Student: The target is a CcdB family protein from Sphingomonas sp.: MAQFDAVKLRSGEFVVVLQSDLVDYLPTRLVAPLVPIDEAPSKVDRLNPIVTIDGRQYLIAVHLAATVPARQIGPTEMMLRDYDFMIKAALDILISGF

The starting nanobody is: QVQLVESGGGLVQAGGSLRLSCAASGFTYPIDMVRWYRQAPGKEREWVAAILFEDGQTYYADSVKGRFTISRDNAKNTVYLQMNSLKPEDTAVYYCNVVVVGRRKSSRHYWGQGTQVTVSA

Backbone model:
Amino acid sequence: MAQFDAVKLRSGEFVVVLQSDLVDYLPTRLVAPLVPIDEAPSKVDRLNPIVTIDGRQYLIAVHLAATVPARQIGPTEMMLRDYDFMIKAALDILISGF
Amino acid sequence: QVQLVESGGGLVQAGGSLRLSCAASGFTYPIDMVRWYRQAPGKEREWVAAILFEDGQTYYADSVKGRFTISRDNAKNTVYLQMNSLKPEDTAVYYCNVVVVGRRKSSRHYWGQGTQVTVSA
């Protein structure tokens, strides 16, 4: 499991891992929910990037980022590292405003 | 066969401009996005810009924001990188990268052979 992996938590939630690999020794992980696009409300374009996983579209709900215990992280469903620029831009909006 | 051909590189003086092209052919899967990377000698490849094919949204590395513009011409199946206000630090081999719609574990990537950009002081 690595930064920007899409995983299921043991509780069943689908999330993307935001935690840097450089701090993967910590007992927690910062994650953001992956919400199916048909369940998502109106989104802010760059704050809520959309990715496709196995032919389905998901919104990355960066504004709902939270920490979970590392033991909650299940197997990788998809590596989203190719979208790192998109996810980082969303985090920059949330944290810095631009 | 899938082919990516970069062109438009060359030698230019600082403050000048170049337009790179990435011509894509032979794809049977939908393109998700096109990215530009660059690599200077002895350095790691770094991301420069991206354009998403679904909505046309563009992203840029901080080092090039305001100077570079990525764009797409669907009629020619070509992506461009307009590079303005070039600096010697922009000297690198520039690579086009095409990402097609992801599969179970990872996306598929295709890389071009690269085009040299040299910016003289």

Tutor: All structures and outcomes here are computed predictions, untested by experiment.

Student: Numbering each chain sequentially, do the binder swaps D32W, S106W and H109Y strengthen, weaken or preserve binding?

Tutor: They weaken it greatly, by this prediction. The binder's Asp32 and His109 originally hydrogen-bond to target Tyr83 and Asp82, respectively. Bulkier rings may disrupt those bonds, but the variant cannot be placed reliably, so the starting design stays.

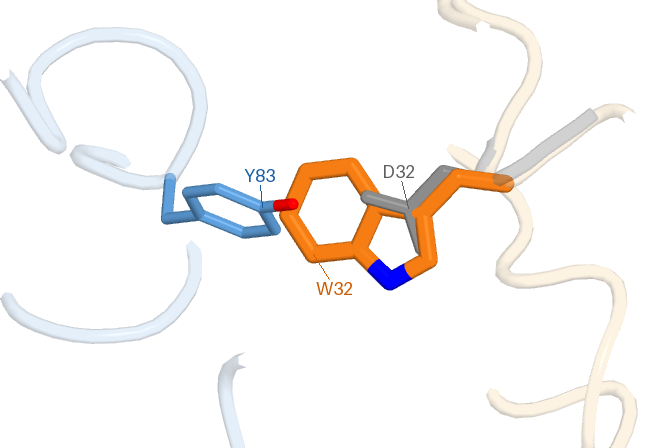
D32W laid onto the earlier pose beside target Tyr83, with the old side chain gray, the new orange and the target blue. In every panel, a dashed line is a polar contact in that particular model; some don't hold up in repeat predictions, and the text doesn't count them.

Student: Suppose A50L, E54K and R104Y were present. Would this be a poorer binder?

Tutor: Yes, a far poorer one is predicted, with no trustworthy pose. Binder Ala50 sits against target Phe85, where leucine may not fit, and binder Glu54 has a hydrogen bond to target Gln57 to lose.

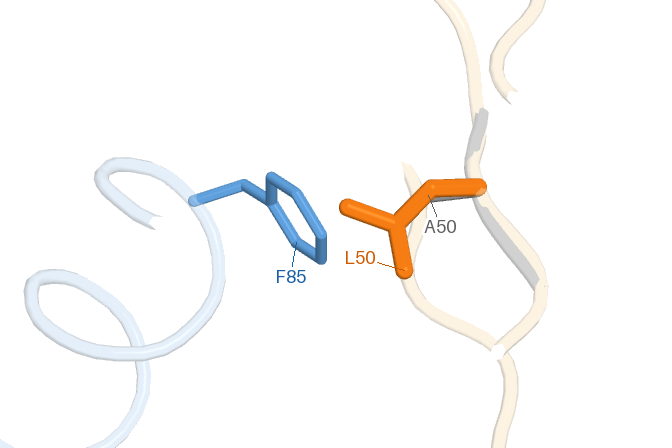
A50L laid onto the earlier pose beside target Phe85.

Student: Does binding get worse or better with M33Q, E54V and R103T?

Tutor: Neither is expected, so these swaps are not kept. Binder residue 33 trades packing against target Asp82, Tyr83 and Phe85 for a hydrogen bond to Asp82's backbone. Binder Val54 gives up the bond to target Gln57 but meets target Ile50. Gains and losses may cancel.

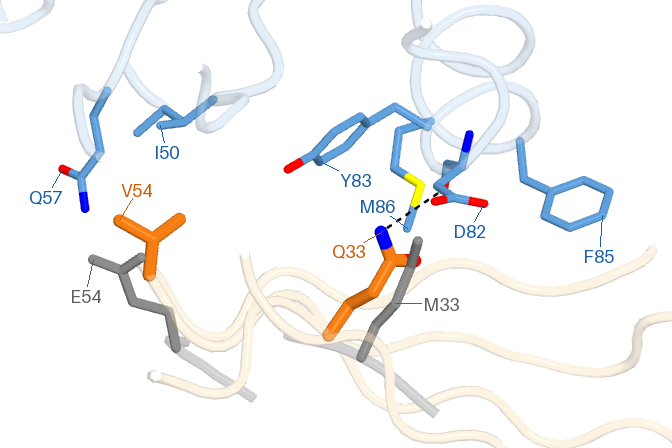
M33Q and E54V with target Ile50, Gln57, Asp82, Tyr83 and Phe85.

Student: What is your best estimate for R35K, Q57W and R104G?

Tutor: They strengthen predicted binding, making this the best design so far. Binder Lys35 keeps arginine's salt bridge and hydrogen bond to target Asp82 and also reaches Phe85. The binder's broad Trp57 ring covers target Val44 and Asp45 as well as Arg46. Either could help, while binder residue 104 remains peripheral.

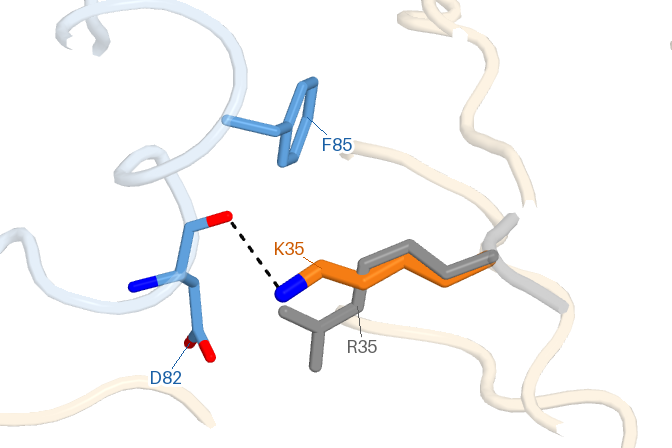
R35K with target Asp82 and Phe85.

Student: Would adding Y59N and R103G make it a poorer binder?

Tutor: Yes, far poorer in the prediction, with no dependable pose. Binder Tyr59 lies across Phe85, Met86 and Ala89 on a target helix, a greasy surface that small, polar asparagine probably cannot cover.

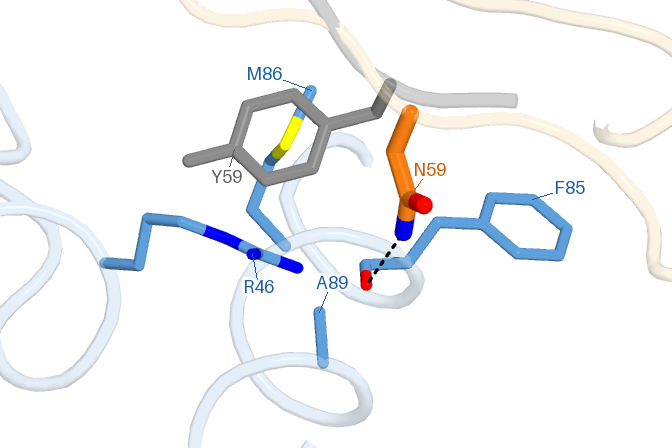
Y59N with target Arg46, Phe85, Met86 and Ala89.

Student: Is binding worse or better with L52I and E54V?

Tutor: Better, as modelled, and both carry forward. Binder Leu52 touches only target Phe85, whereas isoleucine also reaches Tyr83 and Met86. Binder Val54 replaces a hydrogen bond to target Gln57 with packing against that residue and target Ile50. Branched hydrophobic side chains seem to suit these patches.

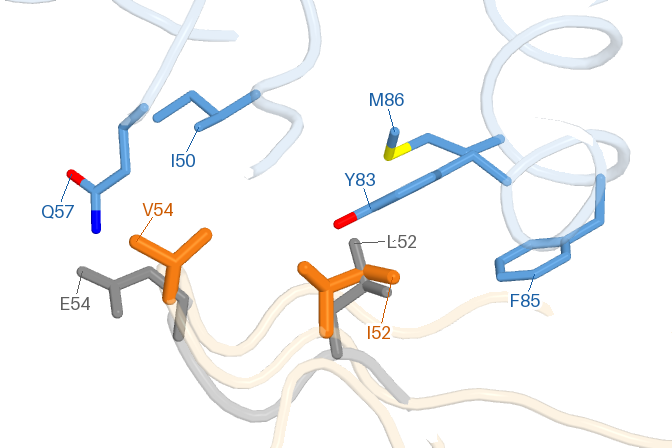
L52I and E54V with target Ile50, Gln57, Tyr83, Phe85 and Met86.

Student: Do K35F, G102D and S107H strengthen, weaken or preserve binding?

Tutor: They weaken it sharply, by this prediction. Binder Phe35 still touches target Phe85 but loses the salt bridge and hydrogen bond to Asp82. New hydrogen bonds from binder His107 to target Thr52 and Tyr83 apparently cannot compensate.

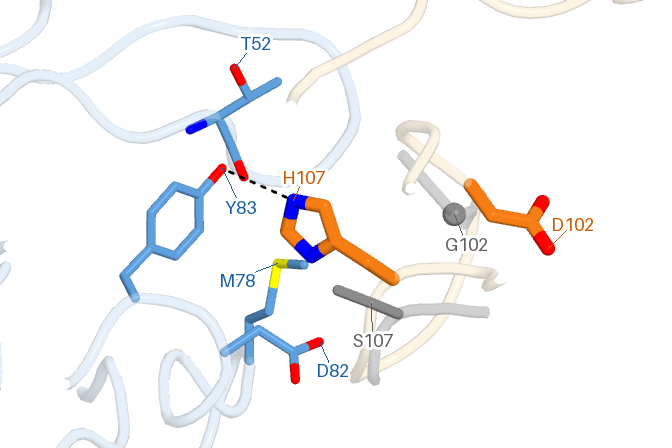
S107H and G102D with target Thr52, Met78, Asp82 and Tyr83.

Student: Suppose M33Q, K35R and G102A were present. Would binding suffer?

Tutor: Yes, a large loss is predicted. Binder Arg35 keeps the salt bridge but leaves target Phe85. Binder Gln33 hydrogen-bonds to target Asp82's backbone, but neither it nor binder Ile52 now rests against target Tyr83.

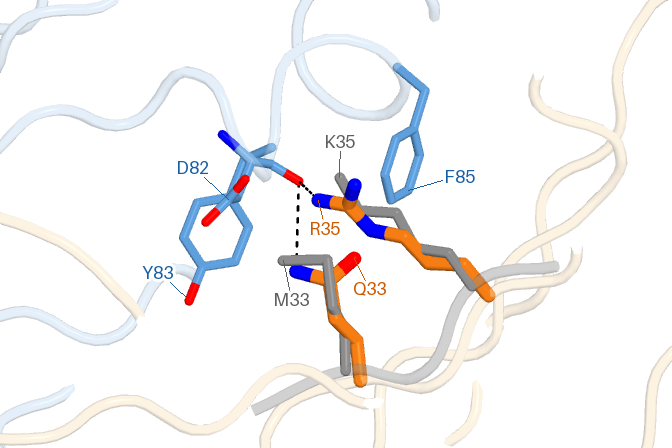
K35R and M33Q with target Asp82, Tyr83 and Phe85.

Student: Is it worse or better with just M33Q and G102A?

Tutor: Worse than the best design so far, as computed. Binder Gln33 retains only target Phe85 among methionine's partners. The loss is milder than in the previous variant, which differs only by K35R, so lysine appears preferable there.

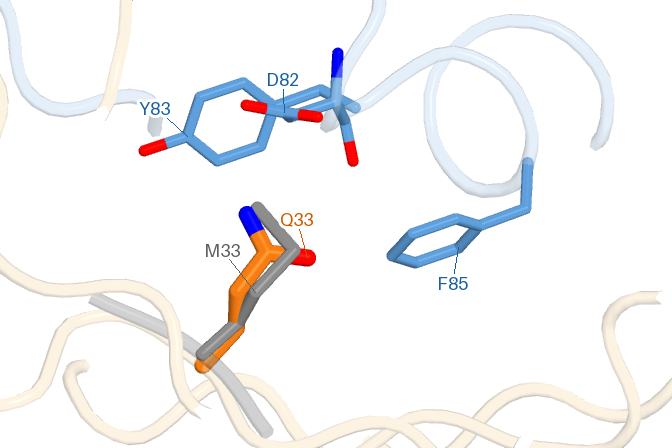
M33Q with target Asp82, Tyr83 and Phe85.

Student: How would you estimate the effect of V54L, V101Q and K105P?

Tutor: They strengthen predicted binding, and this becomes the best design so far. Where binder Val101 simply leans on target Thr52, glutamine hydrogen-bonds to the backbones of target Thr52 and Asp54 and touches Met78. That may explain the gain, since binder Leu54 keeps valine's partners and Pro105 preserves a backbone bond to target Met79. Binder Asp32 loses its bond to target Tyr83.

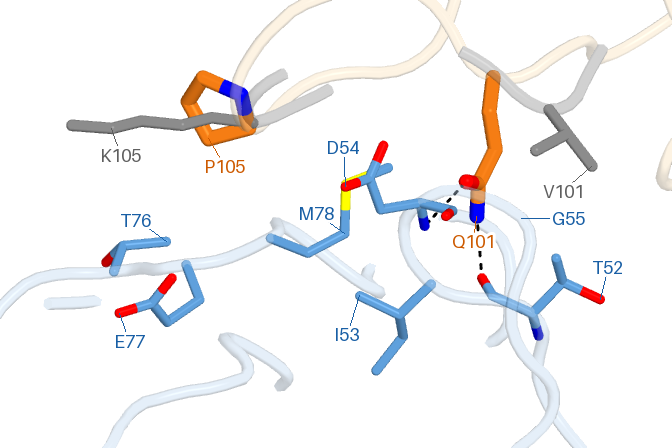
V101Q and K105P with target Thr52, Asp54, Glu77 and Met78.

Student: Would T58S, Y59K and P105L make a poorer binder?

Tutor: Yes, a much poorer one is expected. Binder Ser58 loses the backbone hydrogen bond to target Arg46, and binder Lys59 keeps Phe85 but not Met86 or Ala89 on the target helix. Binder Lys35 also loses contacts, although Leu105 adds one with target Glu77.

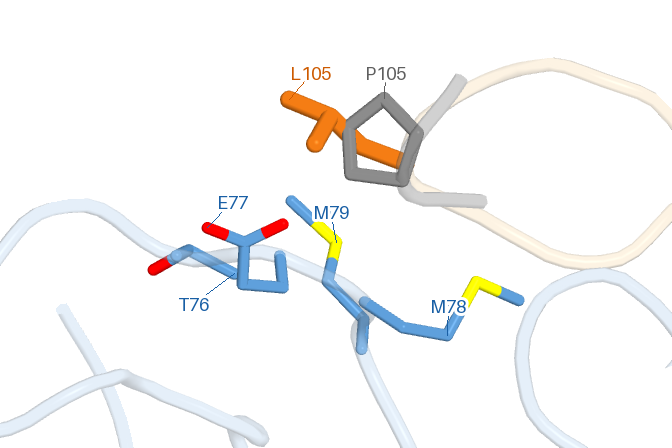
P105L with target Thr76, Glu77, Met78 and Met79.

Student: Does binding get worse or better with W57Y, V99T and S107R?

Tutor: Worse, the prediction says. Binder Tyr57 gains a hydrogen bond to target Val44, and binder Arg107 bonds to target Thr52 and Tyr83. However, binder Gln101 loses its bonds to the target backbone, and binder Thr99 only grazes target Asp82, which valine presses against. The new bonds may come at the expense of better ones.

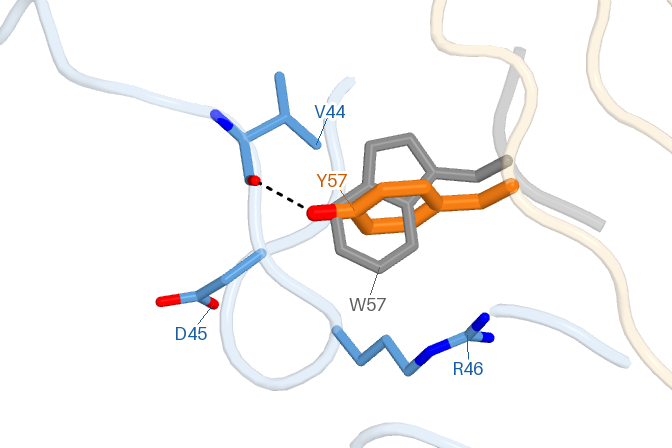
W57Y with target Val44, Asp45 and Arg46.

Student: Do M33Y and P105F strengthen, weaken or preserve binding?

Tutor: They weaken it greatly, as computed, leaving the pose uncertain. A rigid ring may not fit where the binder's flexible Met33 nestles against target Asp82, Tyr83 and Phe85, though replacing proline could also matter.

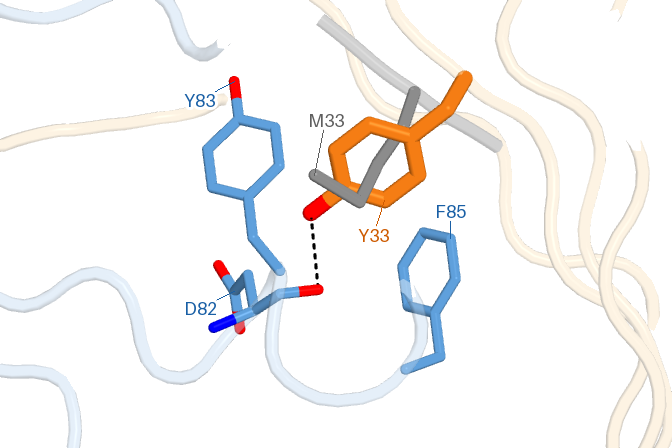
M33Y with target Asp82, Tyr83 and Phe85.

Student: Suppose D32M, M33R and T58E were present. Would the binder be poorer?

Tutor: Yes, far poorer by prediction. Charges replace binder Met33, beside the target's aromatic rings, and binder Thr58, whose backbone bonds to target Arg46. Without a reliable pose, the cause stays unclear.

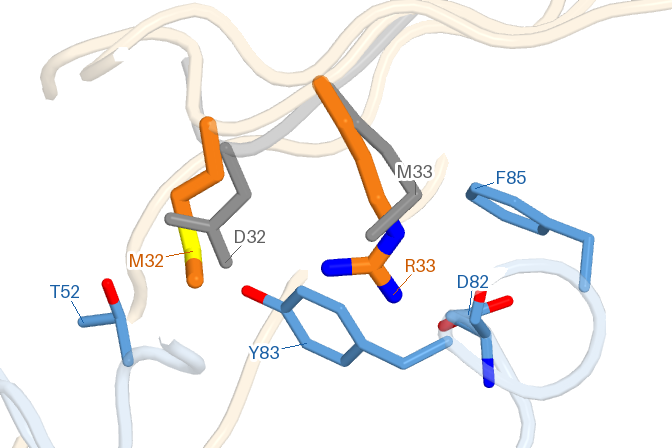
M33R and D32M laid onto the earlier pose with target Thr52, Asp82, Tyr83 and Phe85.

Student: Is binding worse or better with M33R and A50I?

Tutor: Much worse, as modelled, with no credible placement. Binder Met33 and Ala50 both touch target Phe85, so added charge and bulk may spoil the fit around that ring.

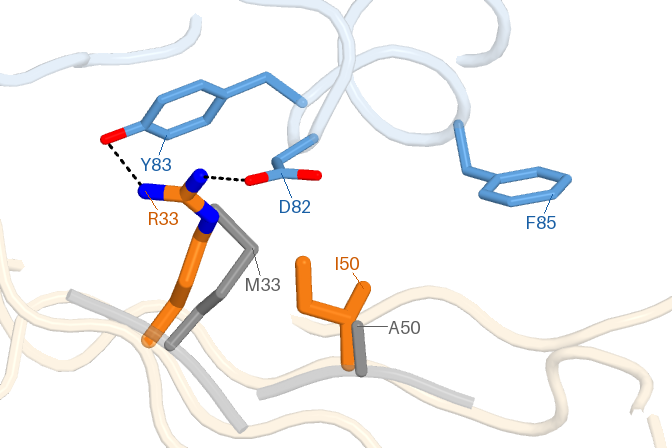
M33R and A50I with target Asp82, Tyr83 and Phe85.

Student: What is your estimate for D32G, T58H and Y59I?

Tutor: They greatly weaken predicted binding. Isoleucine is hydrophobic but may lack binder Tyr59's reach along the target helix. The pose is unresolved, and no swap can be singled out.

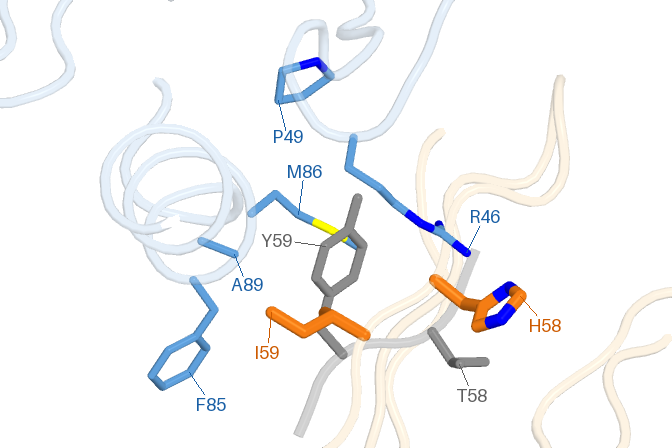
Y59I and T58H laid onto the earlier pose with target Arg46, Phe85, Met86 and Ala89.

Student: Would K35N and A50I make a poorer binder?

Tutor: Yes, a poorer one is predicted. The binder's short, neutral Asn35 loses lysine's hold on target Asp82, while binder residues 33, 50 and 52 all lose target Phe85, suggesting a shifted interface.

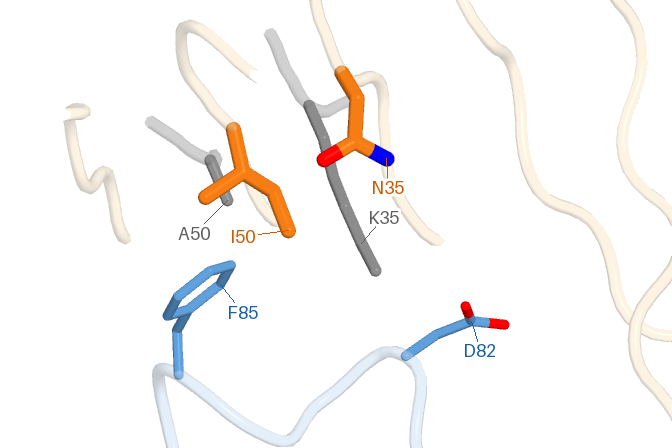
K35N and A50I with target Asp82 and Phe85.

Student: Which design is best overall?

Tutor: The one carrying R35K, L52I, E54L, Q57W, V101Q, R104G and K105P. It has a confidently modelled interface and is predicted to bind far better than the start: QVQLVESGGGLVQAGGSLRLSCAASGFTYPIDMVKWYRQAPGKEREWVAAIIFLDGWTYYADSVKGRFTISRDNAKNTVYLQMNSLKPEDTAVYYCNVVVQGRGPSSRHYWGQGTQVTVSA

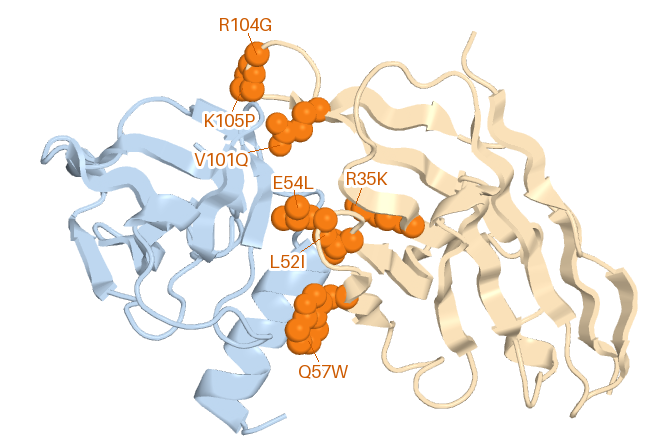
The final complex, target pale blue and binder pale orange, with side chains changed from the start as orange spheres.

Student: What does this target want from a binder?

Tutor: The predictions favor hydrophobic cover over target Tyr83, Phe85, Met86 and Ala89, supplied by the binder's flexible Met33, small Ala50, branched Ile52 and aromatic Trp47 and Tyr59. Target Asp82 is best served by a salt bridge from binder Lys35, supported by His109's hydrogen bond and Val99's packing.

Around that core, they favor a binder with hydrophobic Leu54 near target Ile50, broad Trp57 over target Asp45 and Arg46, and polar Gln101 bonding to the target backbone. Binder positions 58 and 105 contribute through their own backbones.

Although most swaps come in groups, the predictions argue against removing the binder's charge at 35, enlarging Ala50, or replacing Met33 or Tyr59.